The target was a cobalamin-binding protein from Bacillota, or possibly one domain of it. The site was a largely helical surface, with nonpolar side chains bordered by charged residues and loops. The binder was a 74-residue minibinder that presented two helices to this surface. All structures were computed, and every effect on binding described here came from calculation rather than experiment.

Target sequence: MRDELLKSFVDMDEQEAVRIARELIETDGGAAAVLDTCKEAMEEVGRLFEAGEYFLSELIAAGDMFNQIMEFTLPKLQGGEVASIGTMVLGTVLGDVHNIGKDIFKVMAEASGINVIDIGIDLPHEKFVEAIKEHKPELVGMSCLITLGVDSMKRTIEVIREAGLRDDIKIIIGGGRVSQAVMEHVGADAWADDAARGVRLSKELLGKE

Starting binder sequence: MRRILERFLRSFRRLLREFKEEAEEILEEFREARRSGGDDDGDDDLYEYFRSVAKDFLKDLINMLDALIELAKQ

Structure prediction before any mutation:
Amino acid sequence: MRDELLKSFVDMDEQEAVRIARELIETDGGAAAVLDTCKEAMEEVGRLFEAGEYFLSELIAAGDMFNQIMEFTLPKLQGGEVASIGTMVLGTVLGDVHNIGKDIFKVMAEASGINVIDIGIDLPHEKFVEAIKEHKPELVGMSCLITLGVDSMKRTIEVIREAGLRDDIKIIIGGGRVSQAVMEHVGADAWADDAARGVRLSKELLGKE
Amino acid sequence: MRRILERFLRSFRRLLREFKEEAEEILEEFREARRSGGDDDGDDDLYEYFRSVAKDFLKDLINMLDALIELAKQ
């Protein structure tokens, strides 16, 4: 059934893909098999797109088909408990028109056992200090999308230090404007320009890998 | 476990919606270029932007799927 699901999904045969996925989830380990197969299908759709055989309409159709399959697959998914490895206070120093990177990071971090306390966007410096005092996290995550956010991150870290809290935490920065130079300038402990790297570094800062 | 799965689904739906909105803007720009008699060089730049958007969508989706699949194995 997995090969049939893969083929029907990649071929954009929605009715057949949905039918097979509904049948497969009723088997032992079927929900996980659907997830694995949908990942393979999206990777193949991506290859066909890169090869110029598939275009925008195929990506939209694949996304819609994936969403439809996930609606009935996720409730059937059985997984273990996620052991907590630490707590992160997460926020942006400026408003984020495209908040997708933060959402992706939260999903990946929580799946790894990091308790993420999202305090919002466009935050004044004091909100980070208040959250650190309240939640006593091991990590603080800050993100920004524009150059003005770099100065705001620097000021926020200065305010955390002035409150006597800087040595209690590790600070990771993210977003499209960060780099090694920015990390050093604002006084953060790590920087990440993608969610996977961000989660890996967060685990390293917690001493867990 | 249920909270992480709900966040996954919500995040994916936001990702898909934003991709569709970006795709619609790109398609409208293609239609406007055709009406204005634009040349193929302008279409190439727009096509490369579109490819960048599509690659980011796929990368983000695969990263979220990997995290969920690893969680399901525990």
């Amino acid at each position: 059934m997995r090969d049939e699901l893969l083929k029907s999904f990649v071929d954009m045969d929605e009715q057949e893909a949905v039918r097979i996925a509904r049948e497969l989830i009723e088997t032992d380990g079927g929900a996980a098999a659907v997830l694995d197969t949908c990942k393979e299908a999206m990777e193949e759709v991506g290859r066909l797109f890169e090869a110029g055989e598939y275009f925008l309409s195929e990506l939209i159709a694949a996304g819609d088909m994936f969403n439809q399959i996930m609606e009935f697959t996720l409730p059937k998914l059985q997984g273990g408990e996620v052991a907590s490895i630490g707590t992160m206070v997460l926020g942006t120093v400026l408003g984020d028109v495209h908040n997708i990177g933060k959402d992706i990071f939260k999903v990946m971090a929580e799946a790894s056992g990091i308790n993420v306390i999202d305090i919002g966007i466009d935050l004044p410096h004091e909100k980070f200090v208040e959250a650190i005092k309240e939640h006593k996290p091991e990590l603080v995550g800050m993100s920004c999308l524009i150059t003005l956010g770099v100065d705001s991150m620097k000021r926020t870290i200065e305010v955390i230090r002035e409150a006597g809290l800087r040595d209690d935490i590790k600070i990771i920065i993210g977003g499209g404007r960060v780099s090694q130079a920015v990390m050093e300038h604002v006084g953060a402990d790590a920087w990440a320009d993608d969610a996977a790297r961000g989660v890996r570094l967060s685990k390293e800062l917690l001493g867990k890998e | 476990m249920r909270r992480i799965l709900e966040r996954f689904l919500r995040s994916f739906r936001r990702l898909l919606r934003e991709f569709k909105e970006e795709a619609e803007e790109i398609l409208e720009e293609f239609r406007e270029a055709r009406r204005s008699g634009g040349d193929d060089d302008g279409d190439d730049d727009l096509y490369e932007y579109f490819r960048s958007v599509a690659k980011d969508f796929l990368k983000d989706l695969i990263n979220m799927l990997d995290a969920l699949i690893e969680l399901a194995k525990q």

Each step modified the best design so far, called the template, and was compared with it.

The first step put tyrosine in place of Leu5, which lay in the binder's first helix against target Leu74. The variant was predicted to outperform the starting design and became the template. Tyr5 kept the Leu74 contact, reached Leu77 and hydrogen-bonded to the target backbone at Gln78 and Gly80. A long ring with a polar tip probably suited this junction of leucines and exposed loop backbone.

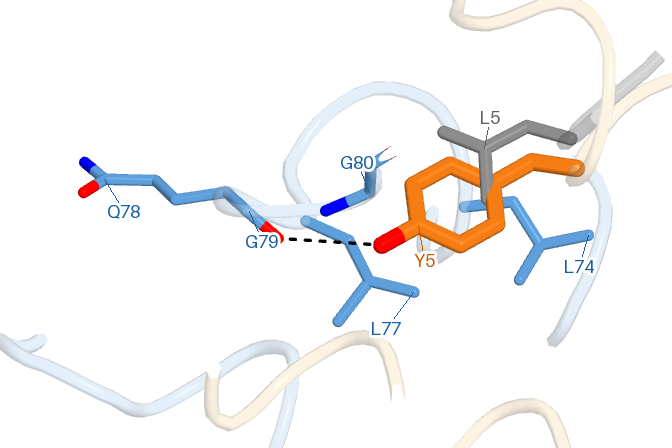
Tyrosine (orange) in place of Leu5 (gray), with target Leu74 and Leu77 through Gly80 (blue). In every panel, a dashed line is a polar contact in that particular model; the text counts only contacts that most of the models share.

Next came valine in place of Ile69, a second-helix residue resting on target Leu35, Asp36 and Lys39. Modeling suggested that the binder retained its affinity, and the template stood. Valine reached the same residues, so isoleucine's extra carbon appeared dispensable.

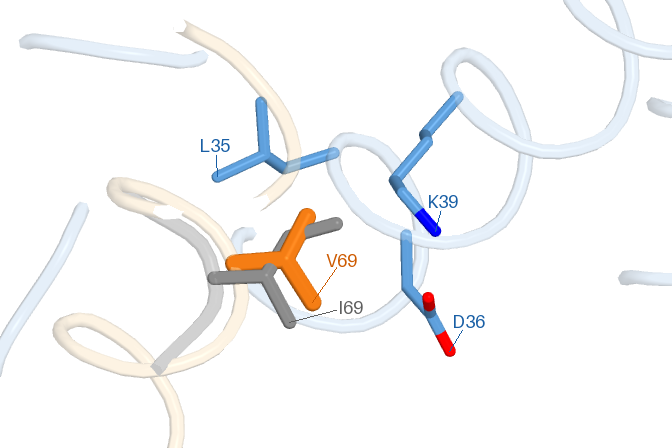
Valine in place of Ile69, with target Leu35, Asp36 and Lys39.

Asparagine was then tried in place of Glu18, which only grazed target Ile100 from the first helix. The binder was expected to bind as before, and the change was set aside. Asn18 made fuller contact with Ile100, but a polar amide probably gained little from a nonpolar neighbor.

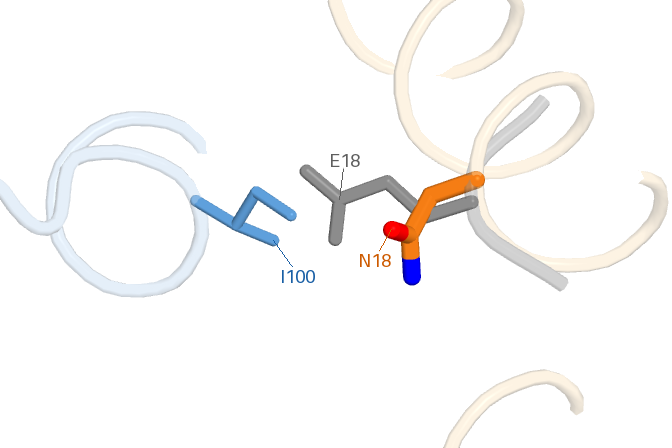
Asparagine in place of Glu18, with target Ile100.

The following step placed histidine in place of Tyr5, which touched target Leu74 and Leu77 and bonded to the loop backbone. This hurt predicted binding severely and was rejected. His5 lay against Leu74 and Pro75, without the Leu77 contact or the bonds to Gln78 and Gly80. Although aromatic and polar, it was apparently too short to reach the loop.

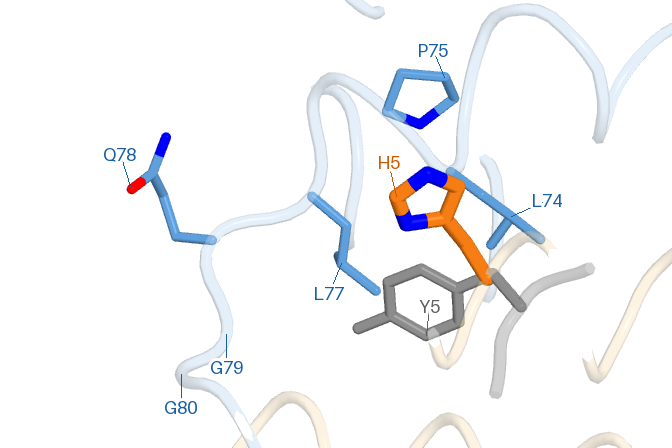
Histidine in place of Tyr5, with target Leu74, Pro75 and Leu77 through Gly80.

Tyrosine was introduced in place of Met1, the binder's terminal residue, which in the template contacted target Leu74 and Pro75. The variant fell far below the template in predicted binding and was dropped. Tyr1 sat against target Gly79 and Glu81 instead, while binder Tyr5 lost its bond to Gln78 and binder Ile4 left target Val107. The bulky ring may have disturbed the seating of this end of the helix.

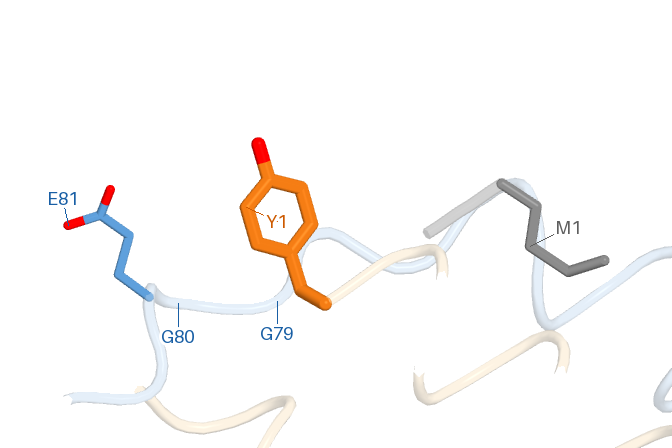
Tyrosine in place of Met1, with the old binder overlaid on the new pose beside target Gly79, Gly80 and Glu81.

Another step put tyrosine in place of Phe19, a first-helix residue leaning on target Leu59. In the model, the binder lost affinity, so phenylalanine stayed. Tyr19 touched Leu56 and Ile60 as well as Leu59, but its hydroxyl found no hydrogen-bond partner on the target. Desolvating that group among nonpolar side chains probably cost more than the added contact returned.

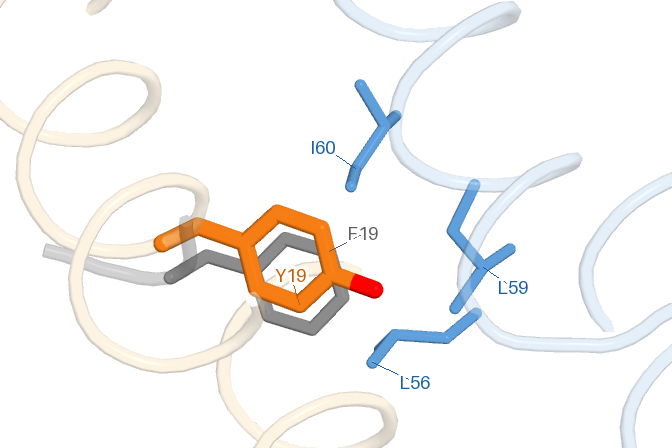
Tyrosine in place of Phe19, with target Leu56, Leu59 and Ile60.

Two changes were then combined: lysine in place of Arg13 and tryptophan in place of Phe57. Arg13, in the first helix, had a hydrogen bond to target Asn67 and a salt bridge to Glu71, while Phe57, in the second, only brushed target Met42. The binder was now predicted to bind more readily, and both changes entered the template. Lys13 kept the salt bridge but lost the Asn67 bond, and Trp57 spread across Met42, Leu59 and Gly63. The larger ring plausibly filled space left by the glycine's lack of a side chain, although neither change was tested alone.

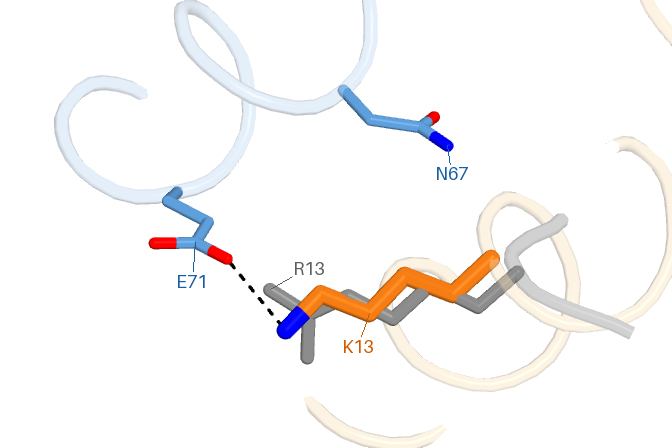
Lysine in place of Arg13, with target Asn67 and Glu71.

Threonine followed in place of Lys55, which lay against target Glu50 from the second helix. It made no appreciable difference to computed binding and was not adopted. Thr55 hydrogen-bonded to Glu50, perhaps exchanging one modest polar interaction for another.

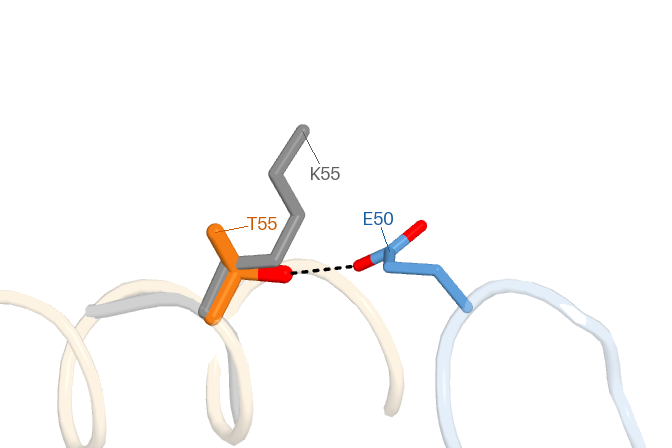
Threonine in place of Lys55, with target Glu50.

The next step paired methionine in place of Ile4 with tyrosine in place of Leu71. Ile4 touched target Glu110; Leu71, near the end of the second helix, touched target Gly80, Val82 and Ala111 and made a main-chain hydrogen bond with Gly80. The pair was predicted to match the template, which was retained. Met4 extended to Val107 and Ala111, and Tyr71 kept leucine's neighbors, but both binder positions 5 and 71 lost their bonds to Gly80. Gains and losses may have offset each other.

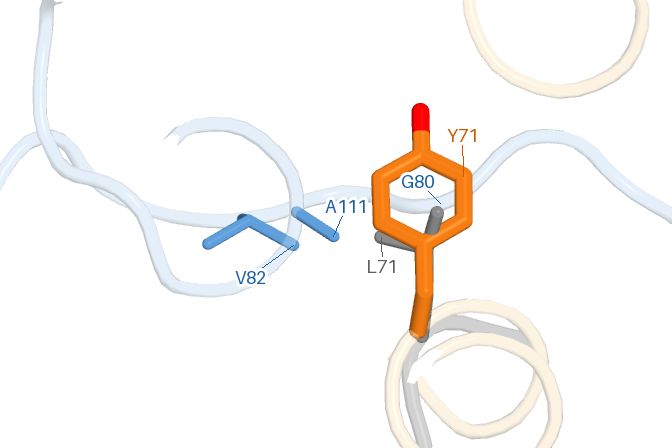
Tyrosine in place of Leu71, with target Gly80, Val82 and Ala111.

Glutamine in place of Arg2 was tested with serine in place of Ala67. Arg2 had marginal contact with target Pro75, and Ala67, in the second helix, met target Met108. Modeling indicated unchanged affinity, and neither was kept. Gln2 touched Gly80 and bonded to the Gly79 backbone, while Ser67 stayed on Met108. A new bond at an exposed helix end may have been worth little more than the bond to water it replaced.

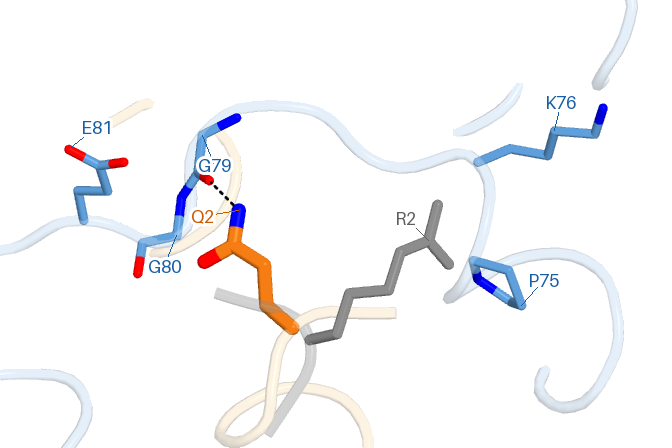
Glutamine in place of Arg2, with target Pro75, Lys76, Gly79, Gly80 and Glu81.

Arginine in place of Tyr5 was then combined with asparagine in place of Phe12. Tyr5 touched target Leu77 and bonded to Gln78 and Gly80, and Phe12, farther along the same helix, rested on target Phe66 and Met70. The binder was expected to bind less readily, and the pair was discarded. Arg5 bonded to the backbone of Leu74 and Pro75 instead of the loop, while Asn12 only skimmed Phe66 and Asn67. Losing either the loop attachment or the nonpolar cover could have been responsible.

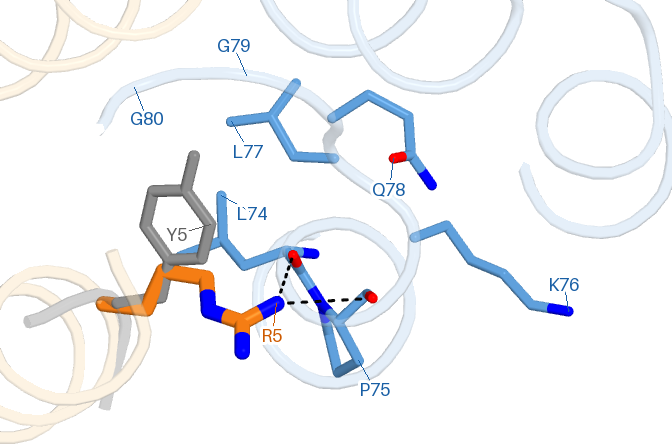
Arginine in place of Tyr5, with target Leu74 through Gly80.

Methionine in place of Ile4, the neighbor of target Glu110, was revisited with leucine in place of Phe50, which contacted target Phe49 and Leu56 from the second helix. Together they neither helped nor hurt predicted binding, and the template stood. Met4 added Ala111, whereas Leu50 kept Leu56 but lost Phe49. The effects were either small or mutually compensating.

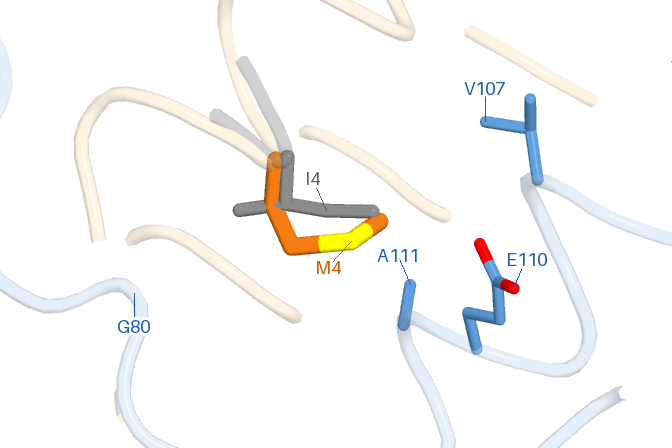
Methionine in place of Ile4, with target Gly80, Val107, Glu110 and Ala111.

Tyrosine was placed next in place of Asn63, a second-helix residue beside target Met108. The variant was computed to be level with the template and was not carried forward. Tyr63 additionally reached Asp194 and Ala196, but these probably peripheral contacts brought no evident benefit.

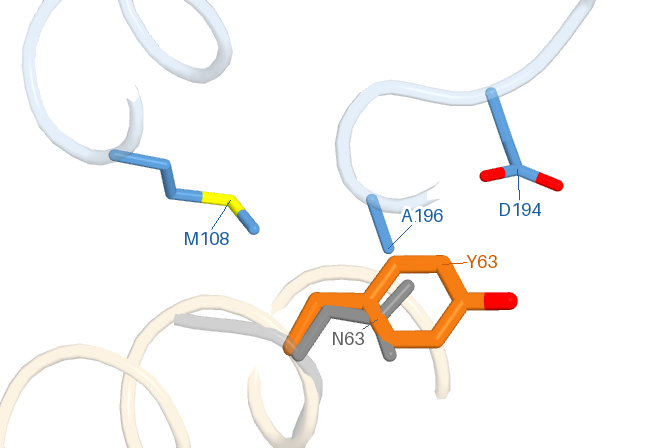
Tyrosine in place of Asn63, with target Met108, Asp194 and Ala196.

Tyrosine in place of Leu71, which adjoined target Gly80, Val82 and Ala111, was then examined alone. According to the model, affinity was preserved, and leucine remained. Tyr71 kept those neighbors and bonded to the Gly80 backbone, while binder Tyr5 again lost its own bond to Gly80. The two tyrosines appeared to compete for the same part of the loop.

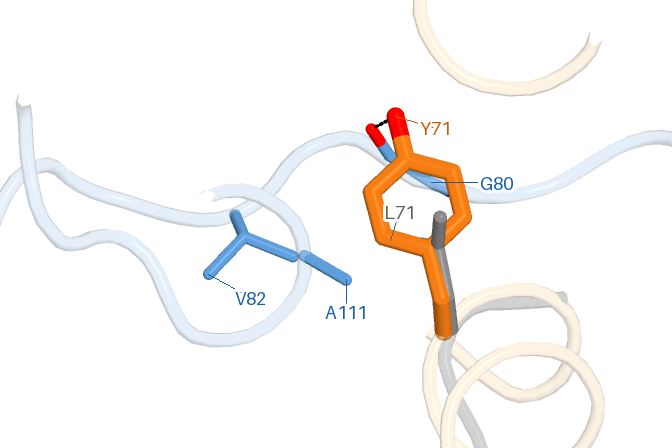
Tyrosine alone in place of Leu71, with target Gly80, Val82 and Ala111.

Lysine was tried in place of Arg7, which formed a salt bridge from the first helix to target Glu110. The binder was predicted to bind as before, and arginine was kept. Lys7 formed the same bridge, suggesting that either positive side chain served.

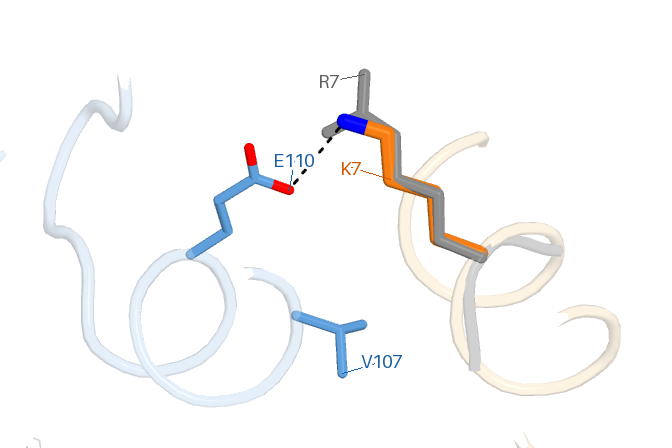
Lysine in place of Arg7, with target Val107 and Glu110.

Glutamine was put in place of Arg51, a second-helix residue that touched target Phe49 and formed a salt bridge with Glu50. This left expected binding essentially unaltered and was not adopted. Gln51 kept the Phe49 contact without the bridge, which therefore seemed to contribute little.

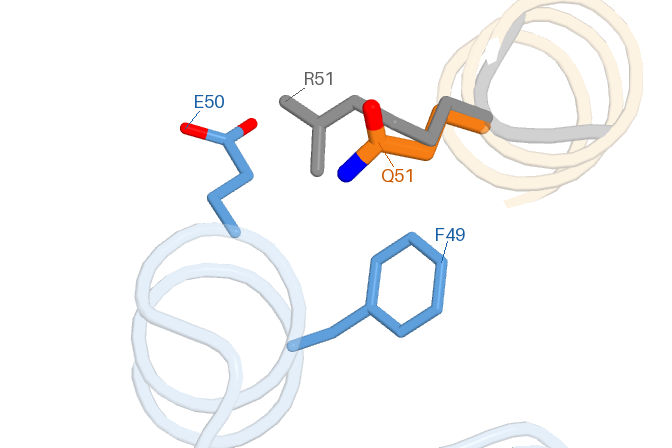
Glutamine in place of Arg51, with target Phe49 and Glu50.

The best design overall carried tyrosine in place of Leu5, lysine in place of Arg13 and tryptophan in place of Phe57. It was predicted to bind far better than the starting design, and its interface was modeled with confidence.

Final binder sequence: MRRIYERFLRSFKRLLREFKEEAEEILEEFREARRSGGDDDGDDDLYEYFRSVAKDWLKDLINMLDALIELAKQ

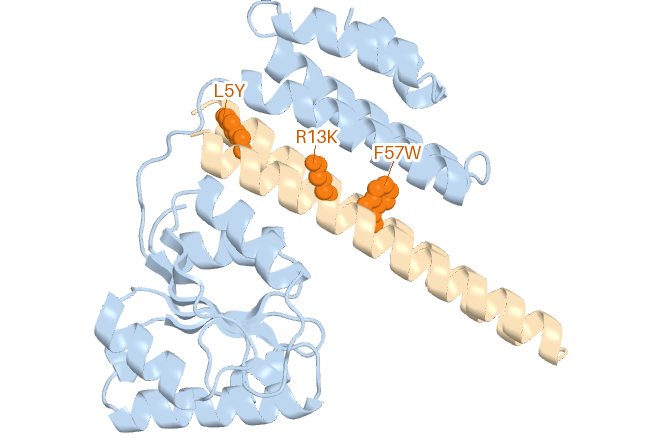
The final complex, with the target in pale blue, the binder in pale orange and the side chains that differ from the start as orange spheres.

Overall, the predictions favored a broad nonpolar interface attached to the target loop around Gln78. Binder position 5 did best with tyrosine, which combined contact with target Leu77 and hydrogen bonds to the loop backbone. Position 19 preferred phenylalanine to tyrosine against target Leu56 and Leu59. Tryptophan at 57, over target Met42, Leu59 and Gly63, was favored together with lysine at 13, opposite target Glu71. Binder Phe12, Leu61 and Leu65 covered target Phe66, although none was varied alone. Positive side chains at binder positions 7, 13, 14 and 20 met target Glu110, Glu71, Asp103 and Asp64, respectively.

The models argued against histidine at binder position 5, tyrosine at 1, a hydroxyl on the ring at 19, and arginine at 5 combined with asparagine at 12. Positions 7, 18, 51, 55, 63, 69 and 71 tolerated the alternatives tried, and additional contacts there did not by themselves improve predicted binding.